The target is the tRNA nuclease CdiA C-terminal domain-containing protein from Streptomyces, possibly just one domain of it: MDAPRGNEPLPELTPEERTAHWGHLDEVAHRSPEDFDQLQRDPDKNGGISEPSKDEARVGLDLREQGRLPDDIQRPSVADRGEFYSPSTGRYYDIKGVHSDWPPFNNVRDKSQPFRGAYDPANNTRWVSKLSEQIVGKNRTVILDVRNANQAAIDDIKSIVEKNGWEDNVIWYP

The starting design is a 64-residue minibinder: MLSRRERRRERRDNERIARYLANGIRFLLRKLKRGGLSPKEERAIISLIIKLVIRLKRTVAKIQ

A model of the two together, with the target as the first chain:
Amino acid sequence: MDAPRGNEPLPELTPEERTAHWGHLDEVAHRSPEDFDQLQRDPDKNGGISEPSKDEARVGLDLREQGRLPDDIQRPSVADRGEFYSPSTGRYYDIKGVHSDWPPFNNVRDKSQPFRGAYDPANNTRWVSKLSEQIVGKNRTVILDVRNANQAAIDDIKSIVEKNGWEDNVIWYP
Amino acid sequence: MLSRRERRRERRDNERIARYLANGIRFLLRKLKRGGLSPKEERAIISLIIKLVIRLKRTVAKIQ
Repeated sequence: MDAPRGNEPLPELTPEERTAHWGHLDEVAHRSPEDFDQLQRDPDKNGGISEPSKDEARVGLDLREQGRLPDDIQRPSVADRGEFYSPSTGRYYDIKGVHSDWPPFNNVRDKSQPFRGAYDPANNTRWVSKLSEQIVGKNRTVILDVRNANQAAIDDIKSIVEKNGWEDNVIWYP
Repeated sequence: MLSRRERRRERRDNERIARYLANGIRFLLRKLKRGGLSPKEERAIISLIIKLVIRLKRTVAKIQ
């Protein structure tokens, strides 16, 4: 049985699609400037703002506009409760990134080198254990952000989600 | 030849990608309208818009 519509990964994005998607996220943020200001404030950093926390806010607003997150998402009120909380559903959400290449917020001297932190299907035990902790241990919905993942990573994680019966506990992004 | 189920999935995937492409184009057009860009920057943005428009047309064709 396939997962519900909108809850399956897109194919690996082409470079042009990734570029367009960055522009799309800027448009999303500009449409909701007050919400963007609030959602970029990271409770894990005492309300601090960083490039990662801005990106998380854009992802949350994008999914909300698409009807894939509740309209009332906000940052959790305390640290260590994931990235979003929905008061109407009582649900907490984590964002878990998958990178097959350098992430856009990484300040590395030479990006022509292979990214050593890339998702490796042959060596994924820790990654899967953390996903299980978020879903089973903490009862959260996990946003799987695969915009920077190659097709091999996407396929492997999809298989893991299906084998564990987690289709209803994840949201594939974009 | 794709099955009916595969065609429905491809259509929905392409709808989502088309939305990203259209909004990406809108963003780039807004940067041009705002101004303050060098001639080199303007040419680069226009070139990218053209590539995205071509990709958008191909993507929309797959939705039908």

The site is built around a target helix running from about E16 to R31, with acidic side chains near both ends and A20, H21, G23 and H24 in between. Beside it lie an N-terminal loop carrying E8 and L10, a second helical stretch with Q66, and the terminal P174. The binder lays its first helix across this surface, while its second helix meets target E16, E17 and A20. All the structures and outcomes here are computed predictions, and none comes from an experiment. Each candidate is made from the baseline, the best design up to that point, and compared with it. Residues belong to the binder unless I assign them to the target.

The first candidate is K57→R, and predicted binding is unchanged. This position on the second helix makes no steady contact with the target as either lysine or arginine, and the charge stays the same. Elsewhere R19 gains a salt bridge to target E65 but also comes near the like charge of target R31. The baseline keeps its lysine.

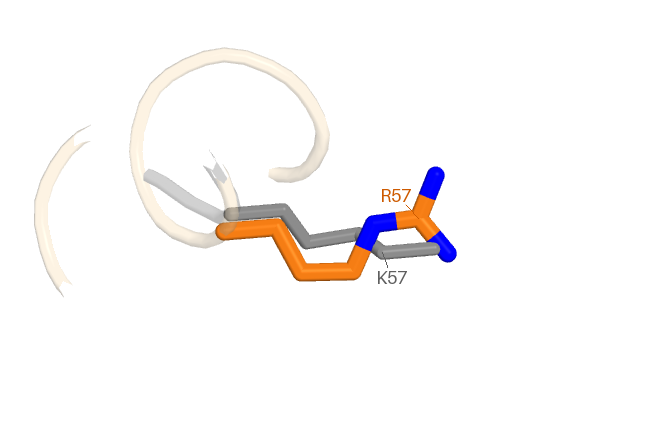
K57→R, with no target residue near enough to draw; in the close-ups the old side chain is gray, the new one orange and target residues blue. The close-ups each come from a single predicted structure, whose polar contacts are dashed; the discussion ignores those that don't recur across predictions.

With N23→H, the modelled interaction gets weaker. N23, in the first helix, hydrogen-bonds to target H24 and rests against it. Histidine does both and also reaches target E27, which now forms a salt bridge with R26. These contacts do not account for the loss, though the ring may fit less comfortably than a small amide.

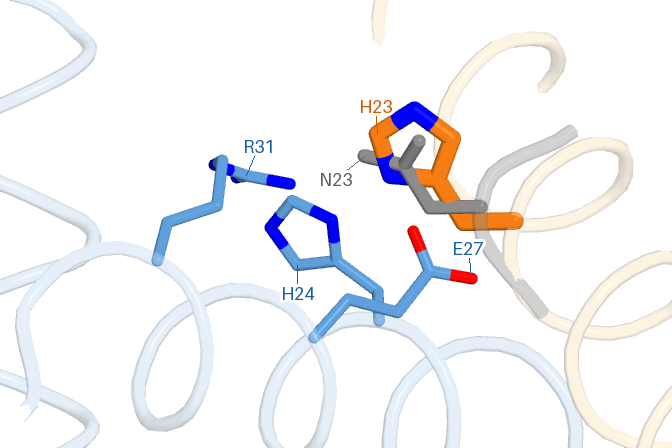
N23→H beside target H24, E27 and R31.

I17→W + L48→R is predicted to be severely damaging. In the baseline, I17 sits against target L10 and E17, while L48 on the second helix only grazes target T19. The candidate has no reliable binding pose, so there are no new contacts to read. An oversized indole or a misplaced charge could be responsible, and the pair does not tell us which.

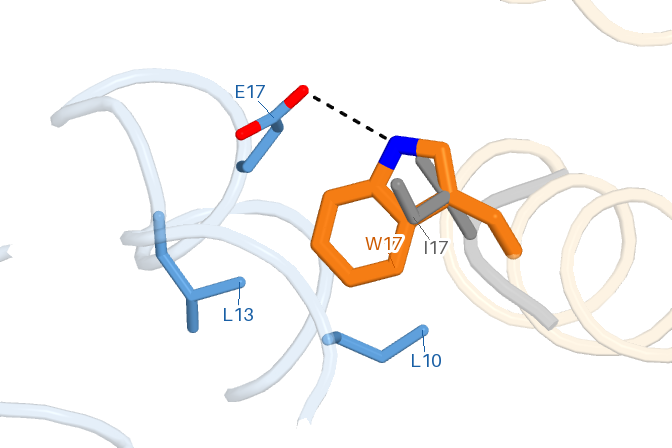
I17→W with target L10, L13 and E17.

R30→S ranks far lower. R30, late in the first helix, forms salt bridges with both target D26 and E27, and with serine there the complex no longer settles into a convincing arrangement. Serine has neither the reach nor the charge for those carboxylates, so I infer that this pairing anchors one end of the interface.

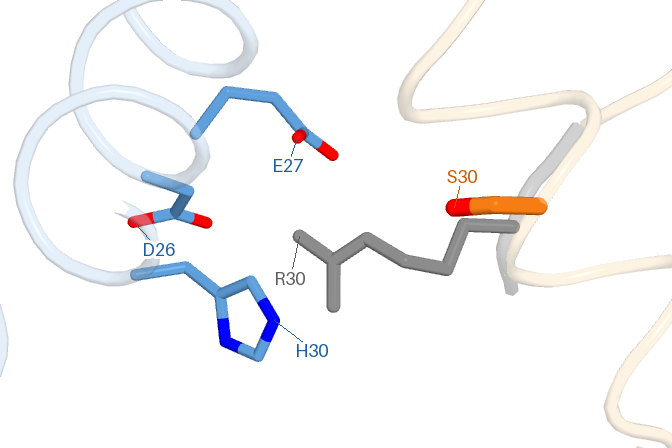
R30→S facing target D26, E27 and H30.

Y20→I + N23→A greatly reduces predicted binding. Y20 lies against target H21, H24 and P174 and hydrogen-bonds to target Q66 and the P174 backbone, while N23 holds target H24 from the next helical turn. Neither new side chain can hydrogen-bond, and no dependable pose emerges. The two losses cannot be separated here.

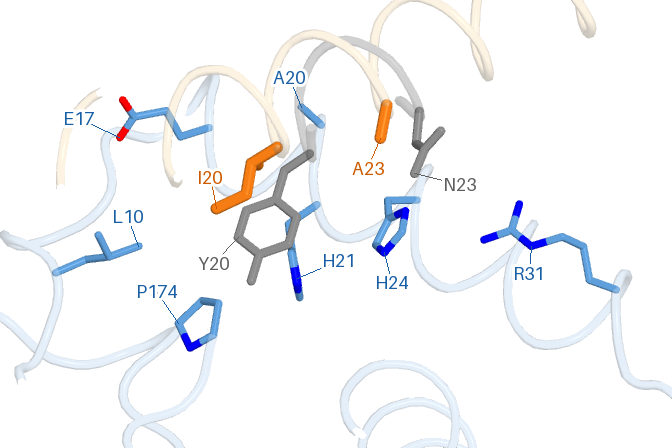
Y20→I + N23→A among target residues including H21, H24, R31 and P174.

N23→R is predicted to weaken binding. Arginine still leans on target H24, but gives up the hydrogen bond and brings a positive charge close to target R31. Two other hydrogen bonds also go, from R16 to the target P174 backbone and from Y20 to target Q66. The long, charged side chain seems to unsettle its neighbourhood.

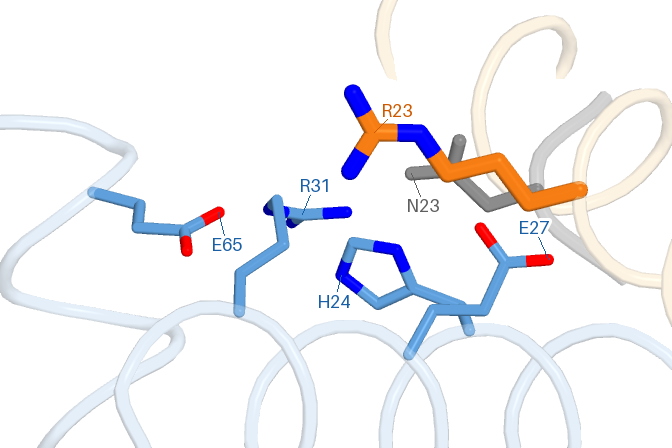
N23→R near target H24, E27, R31 and E65.

For R5→Q + R30→Q, predicted binding is reduced. The mutations neutralize both ends of the first helix, where R5 pairs with target D2 and R30 with target D26 and E27, and the resulting pose is uncertain. Losing the charge at 30 is a plausible cause given the serine result, but R5 may contribute too.

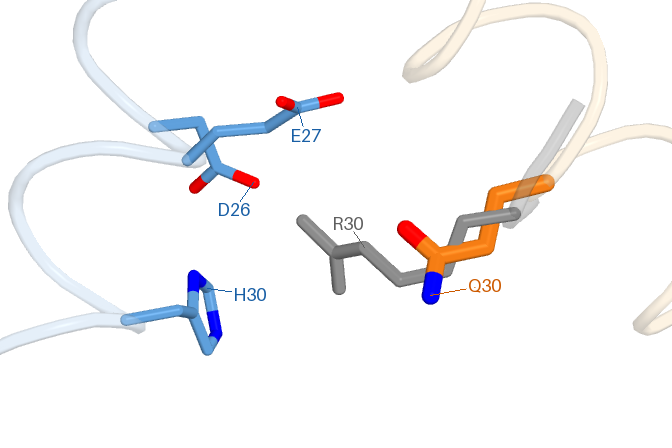
R30→Q opposite target D26, E27 and H30.

R12→L is predicted to be tolerated. R12, in the first helix, lies against target R5, one positive charge beside another. Leucine makes no lasting contact with the target, so the relief from repulsion may be offset by lost packing, or both may matter little. R12 stays in the baseline.

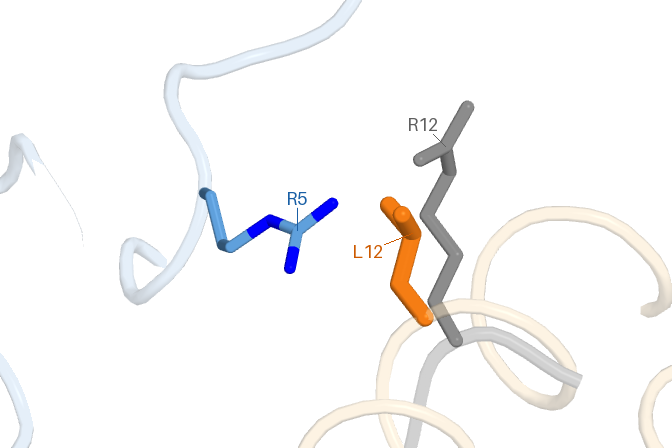
R12→L next to target R5.

With G24→K + R30→S, the modelled interaction gets much weaker. G24 lies where the first helix just brushes target A20, G23 and H24, which leaves little apparent room for lysine. No clear pose forms. However, removing the R30 salt bridges with serine is already very costly alone, so this candidate says little about position 24.

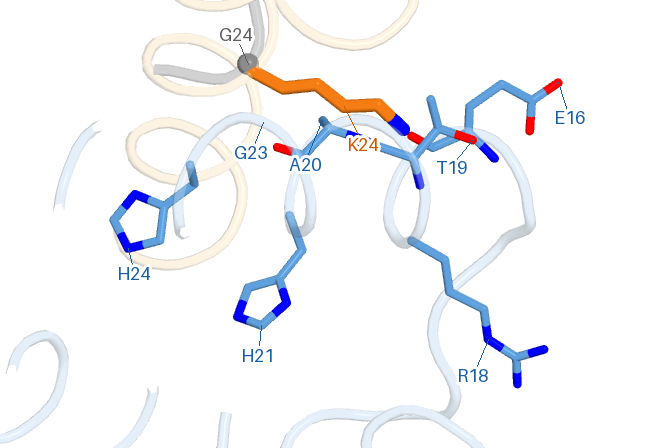
G24→K laid onto the baseline pose, with target residues including A20, G23 and H24.

R12→D leaves predicted binding about where it is. One might expect aspartate to pair with target R5, but it makes no steady contact, and E15 forms that salt bridge instead. With positive, hydrophobic and negative side chains all ranking alike, position 12 looks permissive in this background. The baseline is unchanged.

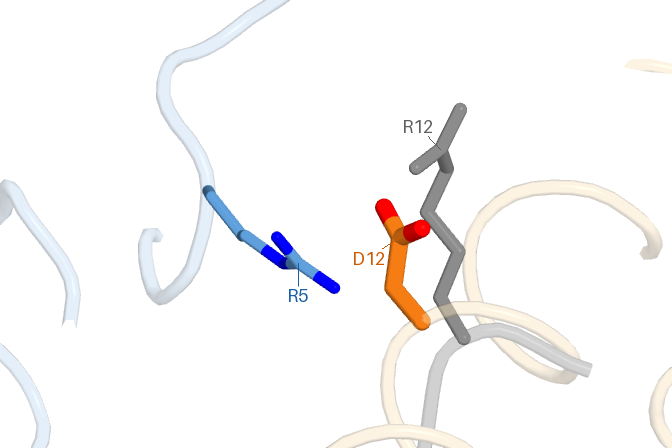
R12→D alongside target R5.

G24→W is predicted to weaken binding sharply. Here the glycine facing target A20, G23 and H24 changes alone, and a well-defined pose is lost. Its light contacts probably reflect how close the two helices come, with no space between them for an indole.

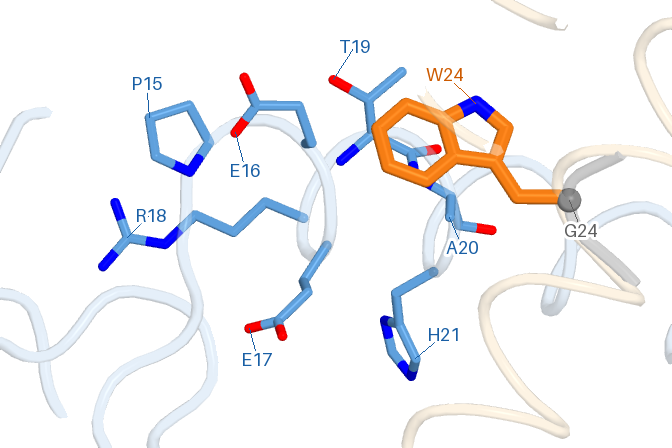
G24→W placed on the baseline pose, near target residues including E17, T19, A20 and H21.

Y20→A ranks much lower. A methyl group cannot replace the ring's packing on target H21, H24 and P174, or the hydrogen bonds to target Q66 and the P174 backbone, and the binder finds no reliable placement. This single mutation shows that the tyrosine matters in its own right, probably because it ties three separate segments of the target together.

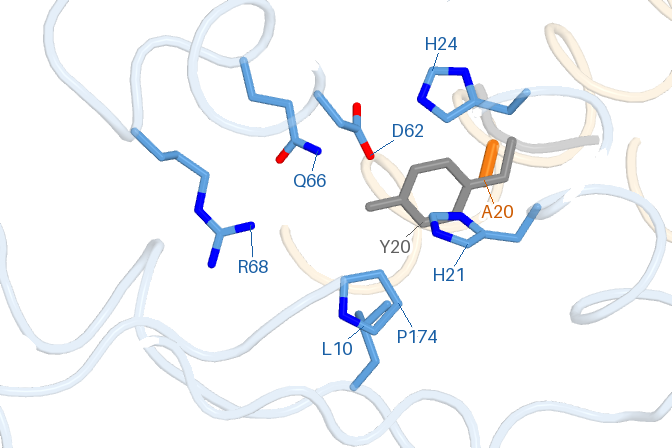
Y20→A with target residues including H21, H24, Q66 and P174.

D13→E makes the modelled interaction weaker. Both acids rest on target L10 from the first helix, but with glutamate the nearby salt bridge between R9 and target E8 disappears. The extra methylene may push the negative charge toward that acidic loop residue or otherwise disturb the local fit.

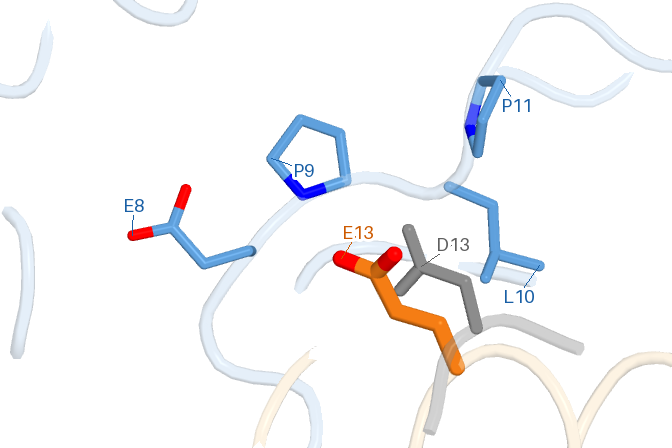
D13→E beside target E8, P9, L10 and P11.

G24→L is predicted to be highly damaging. Leucine is smaller than tryptophan and favours helices, yet it too leaves no trustworthy pose when it replaces the glycine opposite target A20, G23 and H24. Crowding is the simplest explanation for both results.

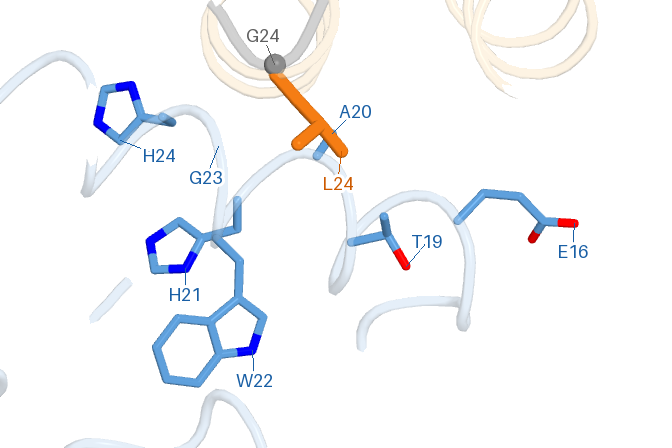
G24→L superposed on the baseline pose, facing target residues including A20, G23 and H24.

With N23→L, predicted binding falls steeply. Leucine is close to asparagine in size but cannot hydrogen-bond to target H24, and the pose becomes unreliable. Histidine and arginine cost less, which suggests that polarity matters most here and that asparagine also has the most suitable size.

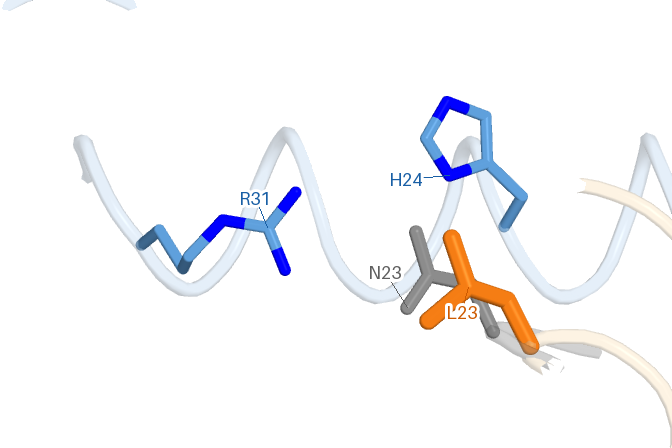
N23→L close to target H24 and R31.

R8→Y + R16→K is predicted to be advantageous. Early in the first helix, R8 has no steady partner, whereas tyrosine packs against target P4, a common pairing of aromatic ring and proline. K16 keeps the arginine's packing on target L10, its hydrogen bond to the target P174 backbone and its proximity to positive target R68, but loses the bond to the target E8 backbone. I17 also lets go of target L10, and Y20 loses its bond to target Q66. The proline contact is a tempting explanation, but neither mutation is tested alone here. Both enter the baseline.

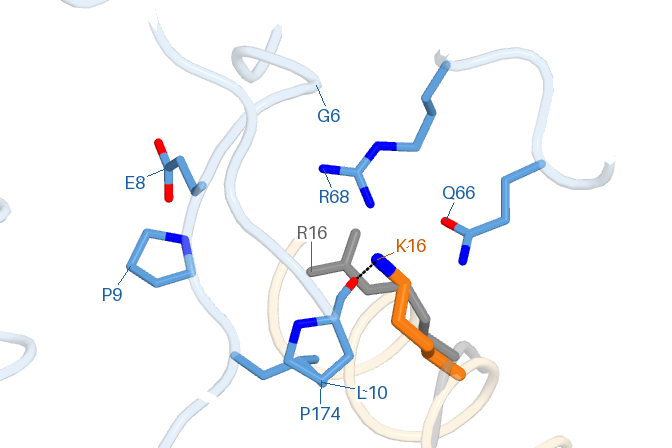
R16→K among target residues including E8, L10, R68 and P174.

With R9→L, predicted binding is improved. Leucine gives up the salt bridge to target E8 but still packs against that residue, and R12 now touches target E8 and hydrogen-bonds to the target P9 backbone. An exposed salt bridge can be worth little, and leucine may let this arginine-rich stretch of helix sit better against the loop. L9 is carried forward.

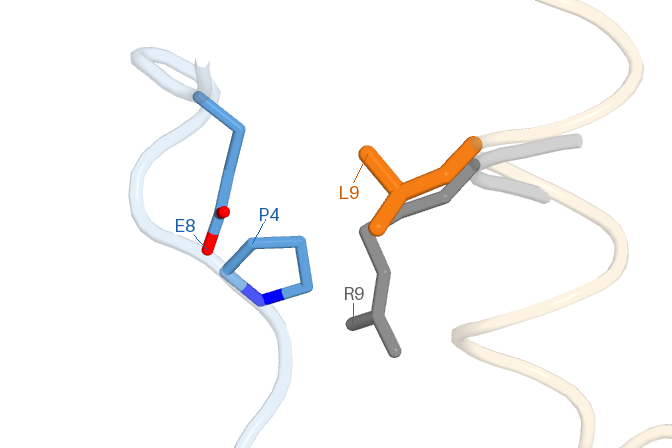
R9→L near target P4 and E8.

K16→R is predicted to strengthen binding. The restored arginine keeps the contact with target L10 and now packs against target R68 despite their like charges, as flat guanidinium groups can. Position 16 loses its hydrogen bond to the target P174 backbone, but Y20 bonds to both that backbone and target Q66, and R19 settles against target Q66. These gains appear to outweigh the lost packing of R12 on target E8 and D13 on target P11. The reversal hints that the earlier paired gain comes from Y8, although L9 has since changed the context. This candidate becomes the baseline.

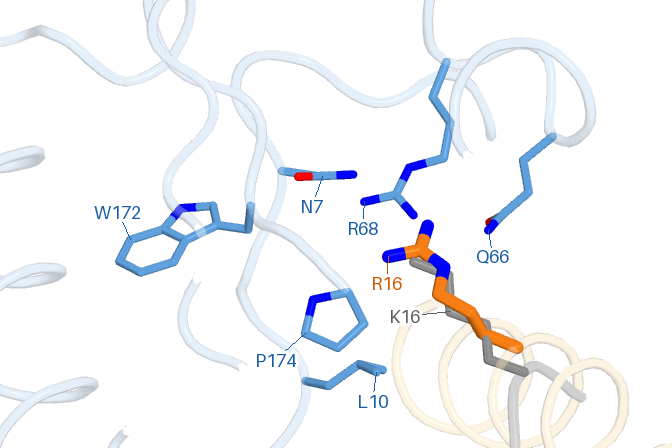
K16→R with target residues including L10, Q66, R68 and P174.

G24→K + R30→Y ranks far lower. Lysine goes into the narrow gap at target A20, G23 and H24, while tyrosine replaces an arginine that bridges target D26 and E27 and lies against target H30. No convincing pose remains. Crowding and lost charge pairing could each explain this, and neither mutation is kept.

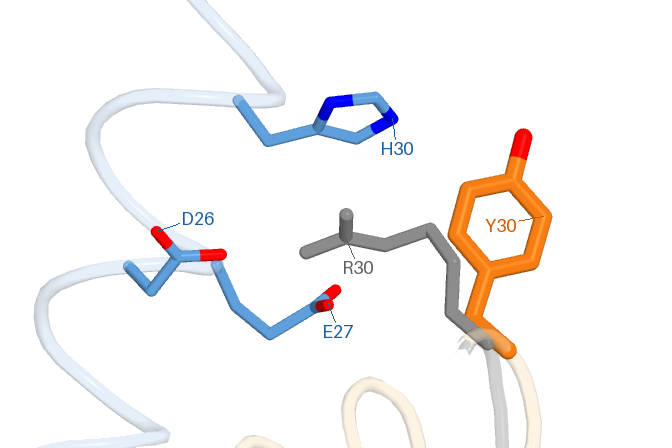
R30→Y overlaid on the baseline pose, opposite target D26, E27 and H30.

The best design overall carries R8→Y + R9→L, with R16 back as it began. It ranks far higher than the start and has a confidently predicted interface, although Y8 shows no steady target contact in this last model.

Its sequence is: MLSRRERYLERRDNERIARYLANGIRFLLRKLKRGGLSPKEERAIISLIIKLVIRLKRTVAKIQ

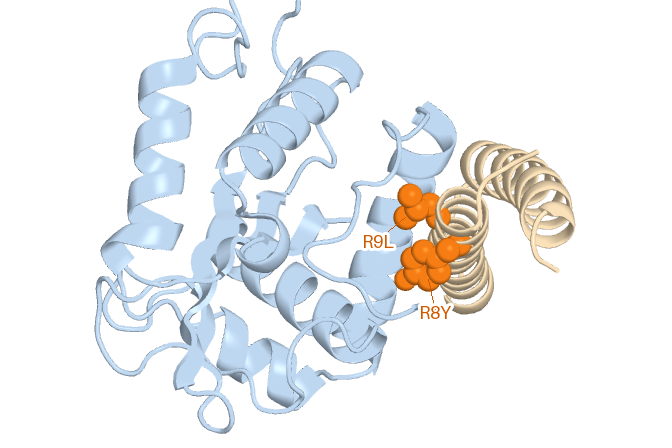
The final complex, with the target pale blue, the binder pale orange and the side chains that differ from the start as orange spheres.

For this target, the predictions favor a helix with tyrosine at 20 to reach target H21, H24, Q66 and P174, a small polar asparagine at 23 for target H24, glycine at 24 where the helices meet, and arginine at 30 for target D26 and E27. Along the target's N-terminal loop they prefer leucine at 9, aspartate over glutamate at 13 and, in the final background, arginine over lysine at 16. Tyrosine at 8 is probably helpful. F27 against the target helix, L52 on target A20 and R55 pairing with target E16 and E17 also contribute contacts but are untested, and I17 is changed only as part of a pair. Positions 12 and 57 tolerate the substitutions tried. The changes to avoid, as modelled, are bulk at 24, a larger or nonpolar residue at 23, loss of the tyrosine at 20 and loss of the positive charge at 30.